# Side-chain replacements in a nanobody against a ChrR-like cupin

The starting design was a 115-residue nanobody (VHH), modelled against a ChrR-like cupin domain-containing protein from Verrucomicrobiota. All structures and binding effects described here were computed; none were measured.

Target sequence: MFPYVALSKDKKWMPGPYSGVELMVLHKNEQTGGVTVLRKFAAGTTVPAHVHPQANETAFILSGEWEESGVVYSQGTCFFAPKGEQHGPHIALTEVISLTAFDGPLTVV

Starting nanobody: QLQLVESGGGLVQAGGSMRLSCAASRNIKYYAMGWHRQAPGKQRELVAKIIDILEIYADSVKGRFTISRDNTKNTVYLQMNSLKVEDTAVYYCAAWEAGKKGDYWGQGTQVTVSS

The two are predicted to dock like this:
């Protein structure tokens, strides 16, 4: 038996940290402050270049078209952004749903 | 309409602690909640936000401030430890709803940190 199970169908989309982004929190690691979320980006949403100084980010596209540095990525793509390294800007060309894990706490500057 | 009322502000010495409370007029379970602050002559800035159980902090307060919520009491808290003079500001409770409707804001509570 898994020690923790979250069913996304039992959750609601919450407002995210950027305009055009909503999220569902699936799990928080209380020891590290890390979090696993689903993110929904409205079509046309642009995420500015940014950095997460305290957390590595792993993101996996579940659906939609995501542009990074002029290259379009889609379902099945995994991104890794090391802590302290700038990444973006990103553009959701369609509605995009991704699974994202941060292995440390998030900070807004 | 959602109404937010802050309390708990006041005067405190540097190095001290203070807890702010924000009472909401209805259920806040599906709202993102947060605290912003505005010092004299400065722009309002995000201090902390809570989305479900995800906590996000401004870099300047990380490790010193803790946001929390009690959905059964429709209340959000900001525990402020190791206060500095530069934390002096009016602190505003804020709420956001999914679907890009407008923000909801409280009237603010003054926090003054003396040296």
């Amino acid at each position: 038996m898994f020690p923790y199970v979250a069913l996304s169908k039992d959750k609601k989309w919450m407002p995210g940290p950027y305009s055009g982004v909503e999220l569902m929190v699936l799990h928080k690691n209380e020891q590290t402050g890390g979090v696993t979320v689903l993110r929904k980006f409205a079509a046309g949403t642009t995420v500015p270049a940014h950095v997460h100084p305290q957390a590595n980010e792993t993101a996996f596209i579940l659906s939609g078209e995501w542009e990074e540095s002029g290259v379009v990525y889609s379902q099945g793509t995994c991104f890794f952004a090391p802590k302290g390294e700038q990444h973006g800007p990103h553009i959701a060309l369609t509605e995009v749903i991704s699974l994202t894990a941060f292995d440390g706490p998030l900070t807004v500057v | 309409q959602l109404q937010l009322v802050e309390s708990g502000g006041g005067l405190v010495q540097a190095g001290g602690s203070m807890r702010l409370s924000c009472a909401a007029s209805r259920n806040i379970k599906y709202y993102a909640m947060g605290w912003h602050r505005q010092a004299p002559g400065k722009q309002r800035e995000l201090v902390a936000k809570i989305i479900d159980i995800l906590e996000i902090y401004a870099d300047s307060v990380k490790g010193r401030f803790t946001i929390s919520r009690d959905n059964t009491k429709n209340t959000v808290y900001l525990q402020m430890n190791s206060l500095k003079v530069e934390d002096t500001a009016v602190y505003y409770c804020a709420a956001w709803e999914a679907g890009k409707k407008g923000d909801y804001w409280g009237q603010g509570t003054q926090v003054t940190v003396s040296s």

Residues are numbered sequentially along each chain, without an antibody numbering scheme.

The nanobody leaned mainly on CDR2, the second of its three binding loops. Its residues 51 to 57 lay across a largely nonpolar target surface that included Met14, Leu23, Val25, Val35, Leu106 and Val108, and also met the target's charged Lys28. Tyr30 and Ala32 of CDR1, with Trp96 and Ala98 of CDR3, gathered around the target loop carrying Lys12, Met14 and Pro15. From the framework, Lys62 hydrogen-bonded to target Gln54.

Each mutant was made from the best design so far, called the parent, and compared with it. All replacements were in the nanobody.

## Asp52 to Asn

Asp52 in CDR2 rested against target Val25. Replacing it with Asn was expected to weaken the complex. The mutant could not be placed reliably on the target. Asn is similar in shape but neutral, so the charge may have mattered, although the Val25 contact did not explain why.

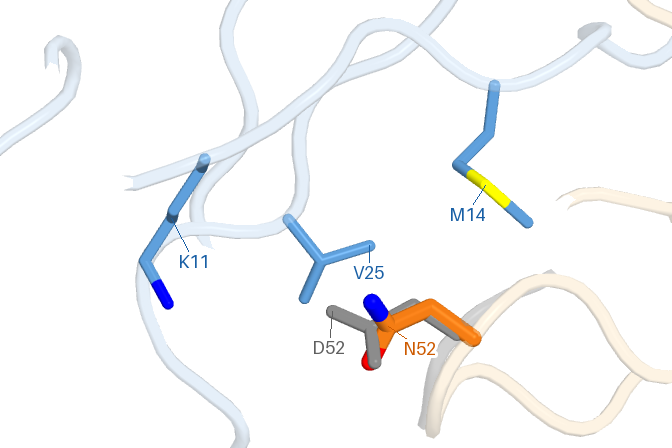
Asp52 to Asn, with the old side chain in gray, the new one in orange, and target Lys11, Met14 and Val25 in blue. Here and below, any dashes link polar atoms that lie close in one sampled model; the discussion ignores those that don't recur across predictions.

## Ile51 to Trp and Glu55 to Asn

This mutant put Trp in place of Ile51, which touched target Met14, Gly16 and Leu23, and Asn in place of Glu55, which formed a salt bridge with target Lys28. On evaluation, it was predicted to bind more weakly than the parent. Its pose was uncertain. Added bulk, lost charge or both could have been responsible.

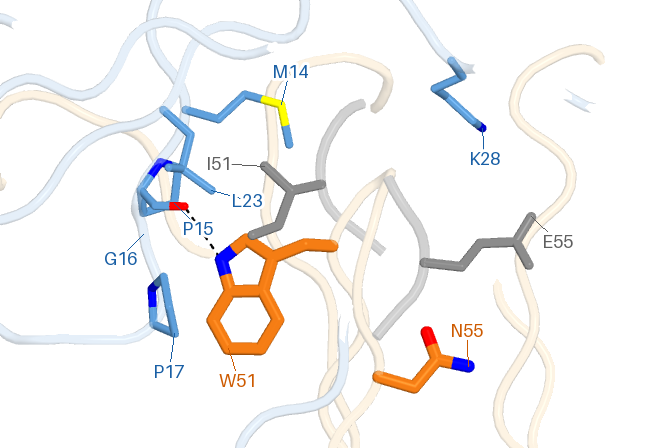
Ile51 to Trp and Glu55 to Asn, with target Met14 through Pro17, Leu23 and Lys28.

## Ile53 to Thr

Ile53, which lay against target Val25 and Lys28, became Thr. Assessed against the parent, this mutant's predicted binding was better.

Thr53 made a backbone hydrogen bond to target Lys28. Farther along the nanobody, Tyr57 gained a backbone-to-backbone hydrogen bond with target Leu106 and Asp59 met target Val109, while Ile56 lost touch with target Val108. Thr is branched like Ile but smaller and more polar, which may have let the loop settle differently. This mutant became the parent.

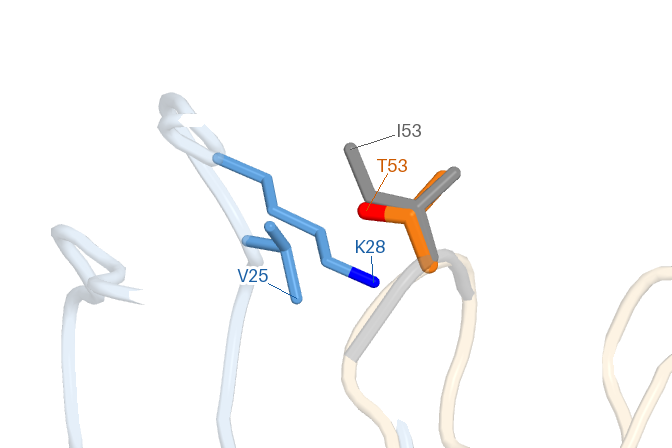
Ile53 to Thr beside target Val25 and Lys28.

## Asp52 to Val

Asp52, still against target Val25, was replaced by Val. In predicted binding, the comparison gave a large advantage to the parent. No dependable pose emerged. A nonpolar neighbour might seem to invite Val, but together with the Asn result this suggested that the carboxylate contributed something beyond packing.

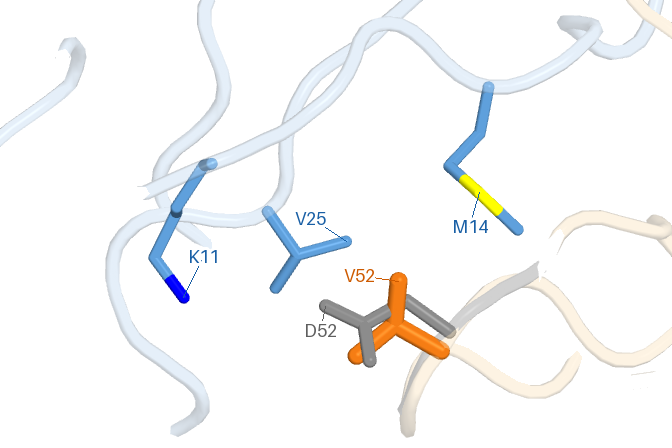
Asp52 to Val, laid onto the parent's pose near target Lys11, Met14 and Val25.

## Glu55 to Arg

Arg replaced Glu55, the salt-bridge partner of target Lys28. With this replacement made, modelled binding went down. Arg55 sat close to the same lysine, so an attractive pair had become two neighbouring positive charges, which probably accounted for the loss.

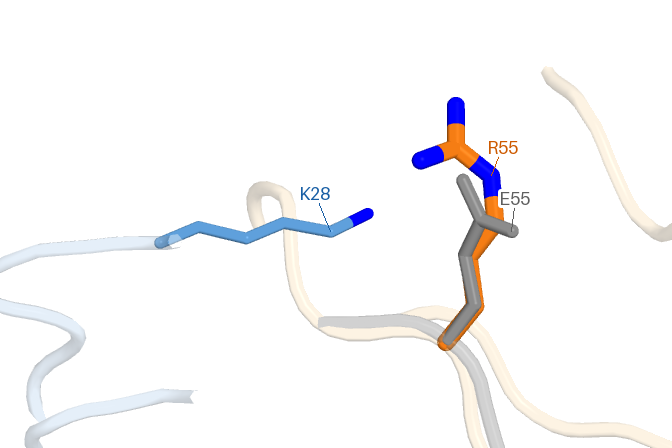
Glu55 to Arg next to target Lys28.

## Leu54 to Arg

Leu54 in CDR2, nestled against target Val35 and Leu106, was changed to Arg. For predicted binding, this was very harmful. The model offered no trustworthy arrangement of the complex. A long, charged side chain presumably fitted poorly against nonpolar residues, which cannot compensate for stripping water from a charge.

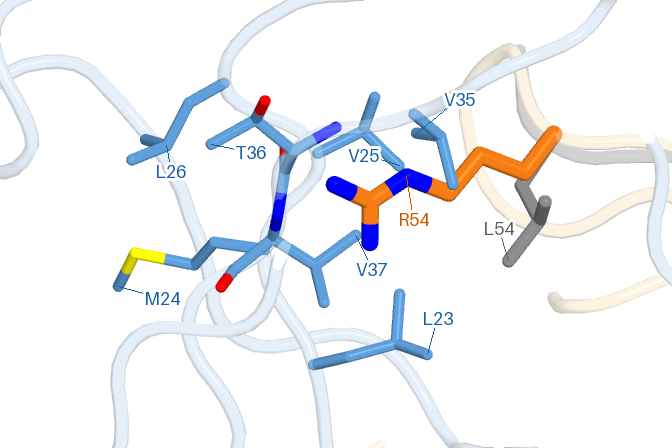
Leu54 to Arg, superimposed on the parent's pose, with target Leu23 through Leu26 and Val35 through Val37.

## Ala32 to Tyr

Ala32 in CDR1 touched target Pro15. Replacing it with Tyr was expected to weaken the complex greatly. The new contacts could not be established. Aromatic rings often stack well on proline, but here a methyl group already reached the target, and there was probably no room for a ring.

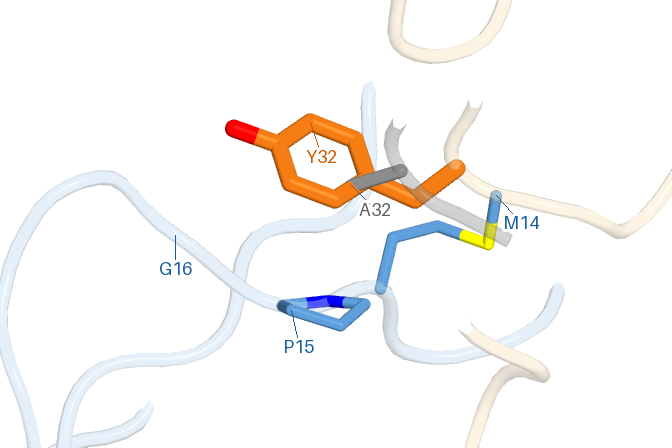
Ala32 to Tyr beside target Met14, Pro15 and Gly16.

## Leu54 to Thr and Ala98 to Arg

Thr replaced Leu54, which contacted target Val35 and Leu106, while Arg replaced Ala98, which contacted target Met14 and Pro15. Once evaluated, this nanobody was predicted to bind far more weakly than the parent. Its placement was unresolved. Thr may have left a nonpolar patch underfilled, or Arg may have disturbed the CDR3 contact; neither was tested alone.

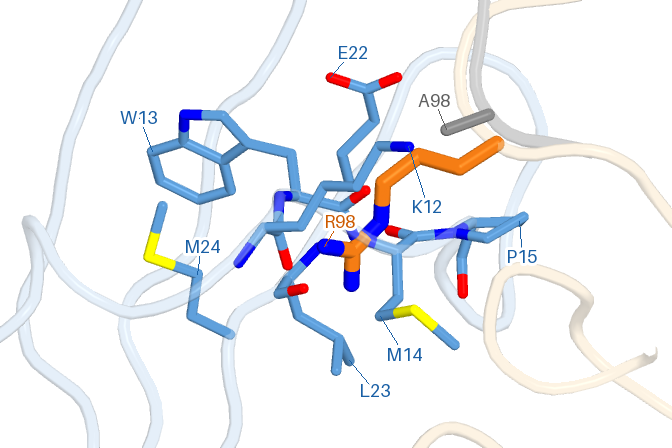
Ala98 to Arg, laid onto the parent's pose, with target Lys12 through Pro15 and Glu22 through Met24.

## Tyr31 to Trp

Tyr31 in CDR1, which only grazed target Met14, became Trp. Set against the parent, its computed binding was judged about equivalent. Trp31 made similarly faint contact with Met14, and elsewhere nanobody Asp59 picked up a contact with target Thr107. Position 31 seemed too peripheral for a larger ring to matter much, and the parent kept Tyr.

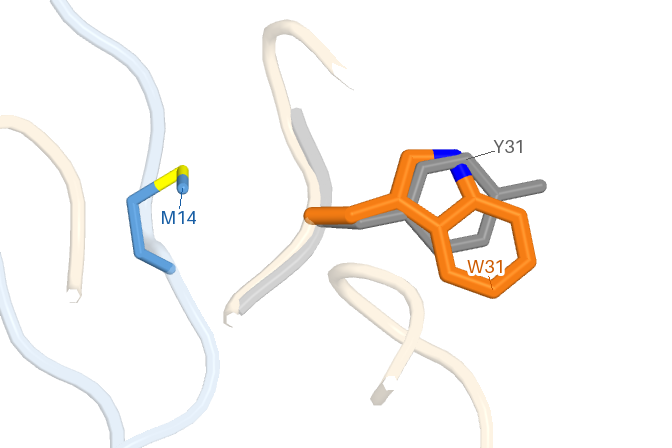
Tyr31 to Trp near target Met14.

## Leu54 to Phe

Phe took the place of Leu54, the partner of target Val35 and Leu106. Between mutant and parent, predicted binding strongly favored the parent. The mutant had no convincing pose. Since Phe is also nonpolar, greasiness alone was apparently insufficient: the site probably required something close to leucine's size and branched shape.

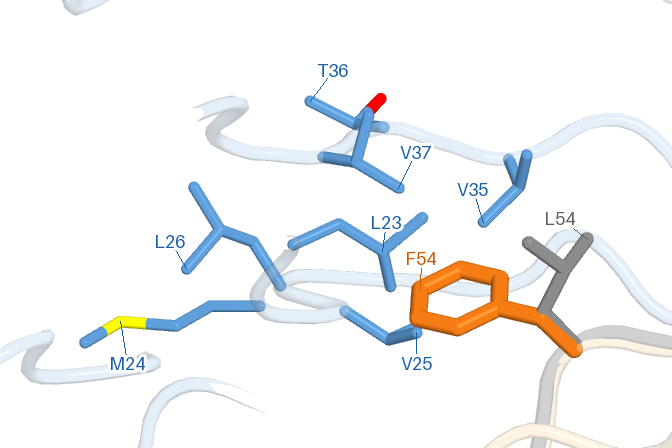
Leu54 to Phe, overlaid on the parent's pose, with target Leu23 through Leu26 and Val35 through Val37.

## Ala32 to Phe

Ala32, in contact with target Pro15, was changed to Phe. When this replacement was made, computed binding fell sharply. The geometry of the complex was left in doubt. Phe lacks the hydroxyl of Tyr yet fared similarly, pointing to the ring's bulk as the likely problem in both.

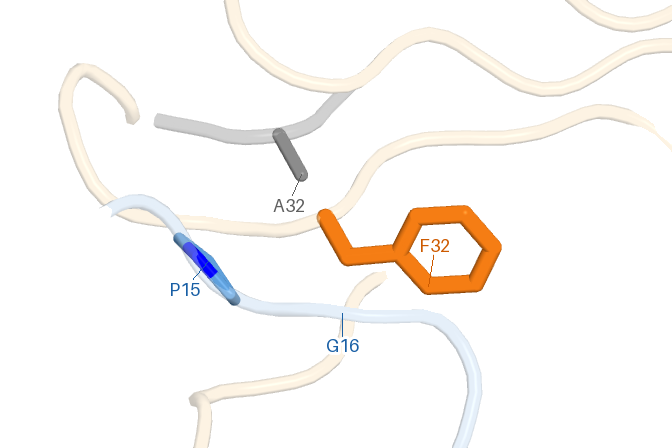
Ala32 to Phe beside target Pro15 and Gly16.

## Glu55 to Trp

Glu55, paired with target Lys28, was replaced by Trp. For modelled binding, the replacement was severely damaging, and no reliable pose was found. Trp cannot form the salt bridge, but it cost more than even the reversed charge of Arg, so its large, rigid ring may have added a problem of fit.

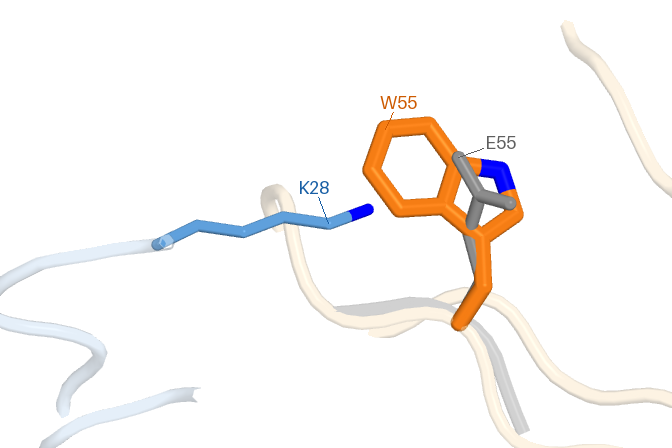
Glu55 to Trp next to target Lys28.

## Ala58 to Lys and Ala98 to Ile

Ala58, at the end of CDR2, brushed target Val108, while Ala98 in CDR3 lay on target Met14 and Pro15. Replacing them with Lys and Ile, respectively, was expected to strengthen the complex.

Ile98 kept both contacts and reached target Trp13 and Glu22 as well. Lys58 only skimmed target Val108 and Val109, but its neighbour Asp59 gained a hydrogen bond to target Gln54 and a contact with target Thr107. Broader packing by Ile was one plausible cause, and closer seating around Asp59 another, so neither replacement could take sole credit. Both joined Thr53 in the new parent.

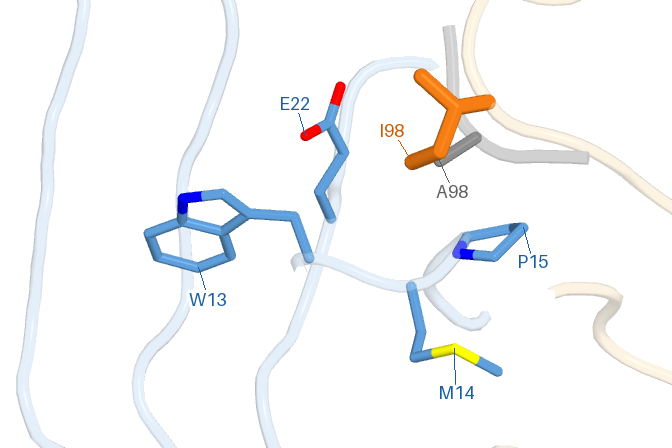
Ala98 to Ile with target Trp13, Met14, Pro15 and Glu22.

## Ala32 to Gly

Changing Ala32 to Gly removed the methyl group from a residue that sat against target Pro15. Evaluation predicted that this nanobody bound more strongly than the parent.

Gly32 scarcely reached Pro15, but nanobody Trp96 gained a hydrogen bond to the backbone of target Gly16. The freed space may have allowed the target loop and Trp96 to meet more favorably, consistent with the apparent crowding by Tyr and Phe. Gly32 was carried forward.

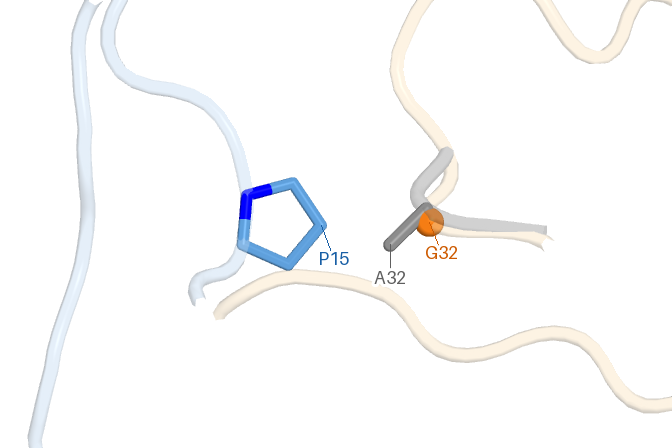
Ala32 to Gly beside target Pro15.

## Ile51 to Leu

In this parent, Ile51 touched target Met14, Gly16, Pro17 and Leu23. It was replaced by its isomer, Leu. Weighed against the parent, predicted binding was far worse.

Leu51 retained the other contacts but lost Met14. Nanobody Ile56 also parted from target Pro17, and nanobody Trp96 from target Pro15. Moving the side-chain branch one carbon outward apparently disturbed packing along the target loop, showing how much a conservative replacement can change.

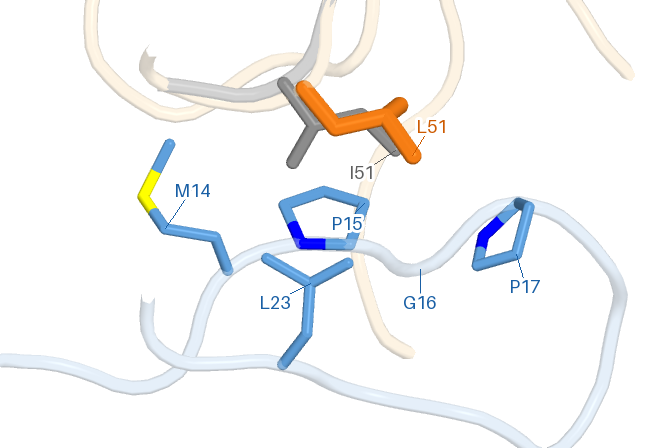
Ile51 to Leu with target Met14 through Pro17 and Leu23.

## Ile51 to Thr

Thr replaced Ile51 in its seat against the target's Met14 loop and Leu23. In the computed comparison of binding, the parent held a wide advantage.

Thr51 made only glancing contact with target Pro15 and Gly16, and the nanobody shifted. Its Leu54 left target Val35 and met Pro17, while its Trp96 met target Pro17 and Tyr18. Nanobody Asp52 lost target Val25, and Thr53 lost its hydrogen bond to target Lys28. Thr branches where Ile does, but probably offered too little nonpolar surface to hold CDR2 in place.

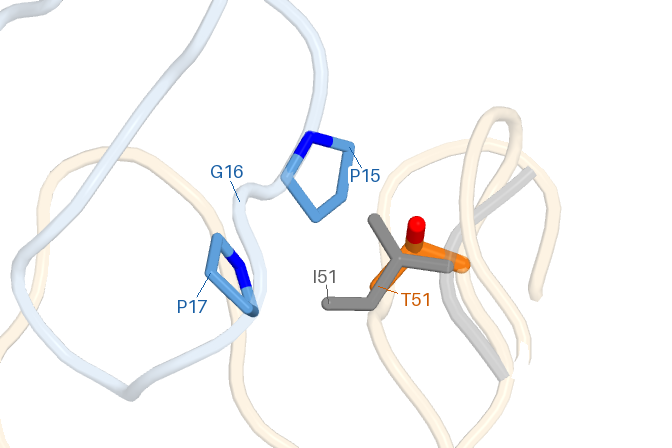
Ile51 to Thr, with the parent laid onto the mutant's pose near target Pro15, Gly16 and Pro17.

## Ile51 to His

Ile51, with the same partners in the target loop and at Leu23, was changed to His. With His in place, predicted binding dropped steeply. The pose was too uncertain to assign contacts. A flat, polar ring was presumably a poor substitute for a branched hydrocarbon here.

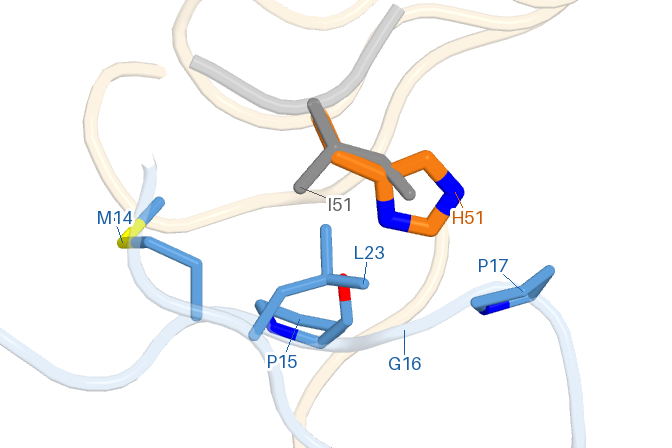
Ile51 to His with target Met14 through Pro17 and Leu23.

## Ile51 to Tyr

Tyr was substituted for Ile51, which contacted target Met14, Gly16, Pro17 and Leu23. For expected binding, this was highly detrimental. No well-defined complex resulted. The long aromatic side chain probably overfilled a site that seemed closely matched to Ile.

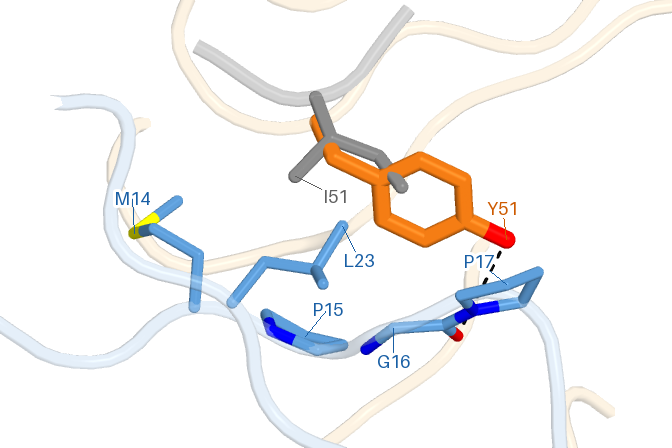
Ile51 to Tyr with target Met14 through Pro17 and Leu23.

## The resulting design

The best design combined Ala32 to Gly, Ile53 to Thr, Ala58 to Lys and Ala98 to Ile. Its predicted binding was far better than that of the starting design, and its interface was modelled with confidence.

Final nanobody: QLQLVESGGGLVQAGGSMRLSCAASRNIKYYGMGWHRQAPGKQRELVAKIIDTLEIYKDSVKGRFTISRDNTKNTVYLQMNSLKVEDTAVYYCAAWEIGKKGDYWGQGTQVTVSS

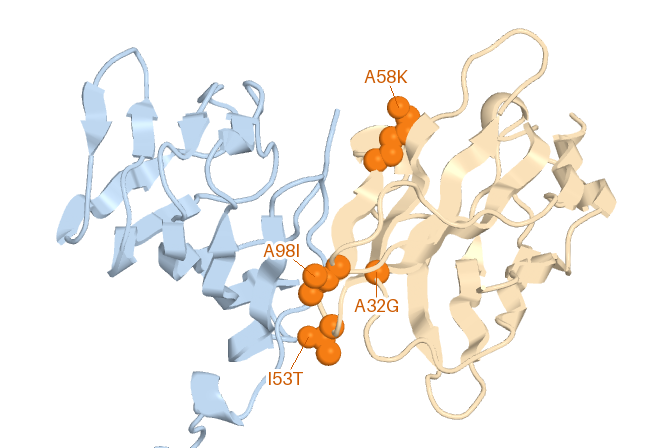
The final complex, with the target in pale blue, the nanobody in pale orange, and side chains that differ from the start as orange spheres.

## What this target wants from a binder

The predictions favored a precisely shaped, nonpolar centre in CDR2: Ile51 against target Met14, Gly16, Pro17 and Leu23, and Leu54 against target Val35 and Leu106. Around it they preferred polar residues, with Asp52 beside target Met14 and Val25, the small Thr53 bonding through its backbone to target Lys28, and an acidic Glu55 pairing with that lysine.

Other nanobody positions supported the final model, though their preferences went untested. Tyr57 paired its backbone with target Leu106 and Val108, and Asp59 hydrogen-bonded to target Gln54, Thr107 and Val108. Tyr30 covered target Lys12 and Met14, Ile56 spanned target Pro17 and Leu106, and Lys49 bonded to the backbone of that proline.

Around target Pro15, the models favored minimal bulk at nanobody position 32, where Gly came with a hydrogen bond from nanobody Trp96 to target Gly16. At position 98 they favored the larger, nonpolar Ile, although it was tested only alongside Lys58. Position 31 accepted either Tyr or Trp.

The predictions argued against aromatic rings at positions 32, 51, 54 and 55, against Arg at 54 or 55, and against giving up the acid at 52. At position 51, even Leu was strongly disfavored, suggesting that shape mattered there as well as hydrophobicity.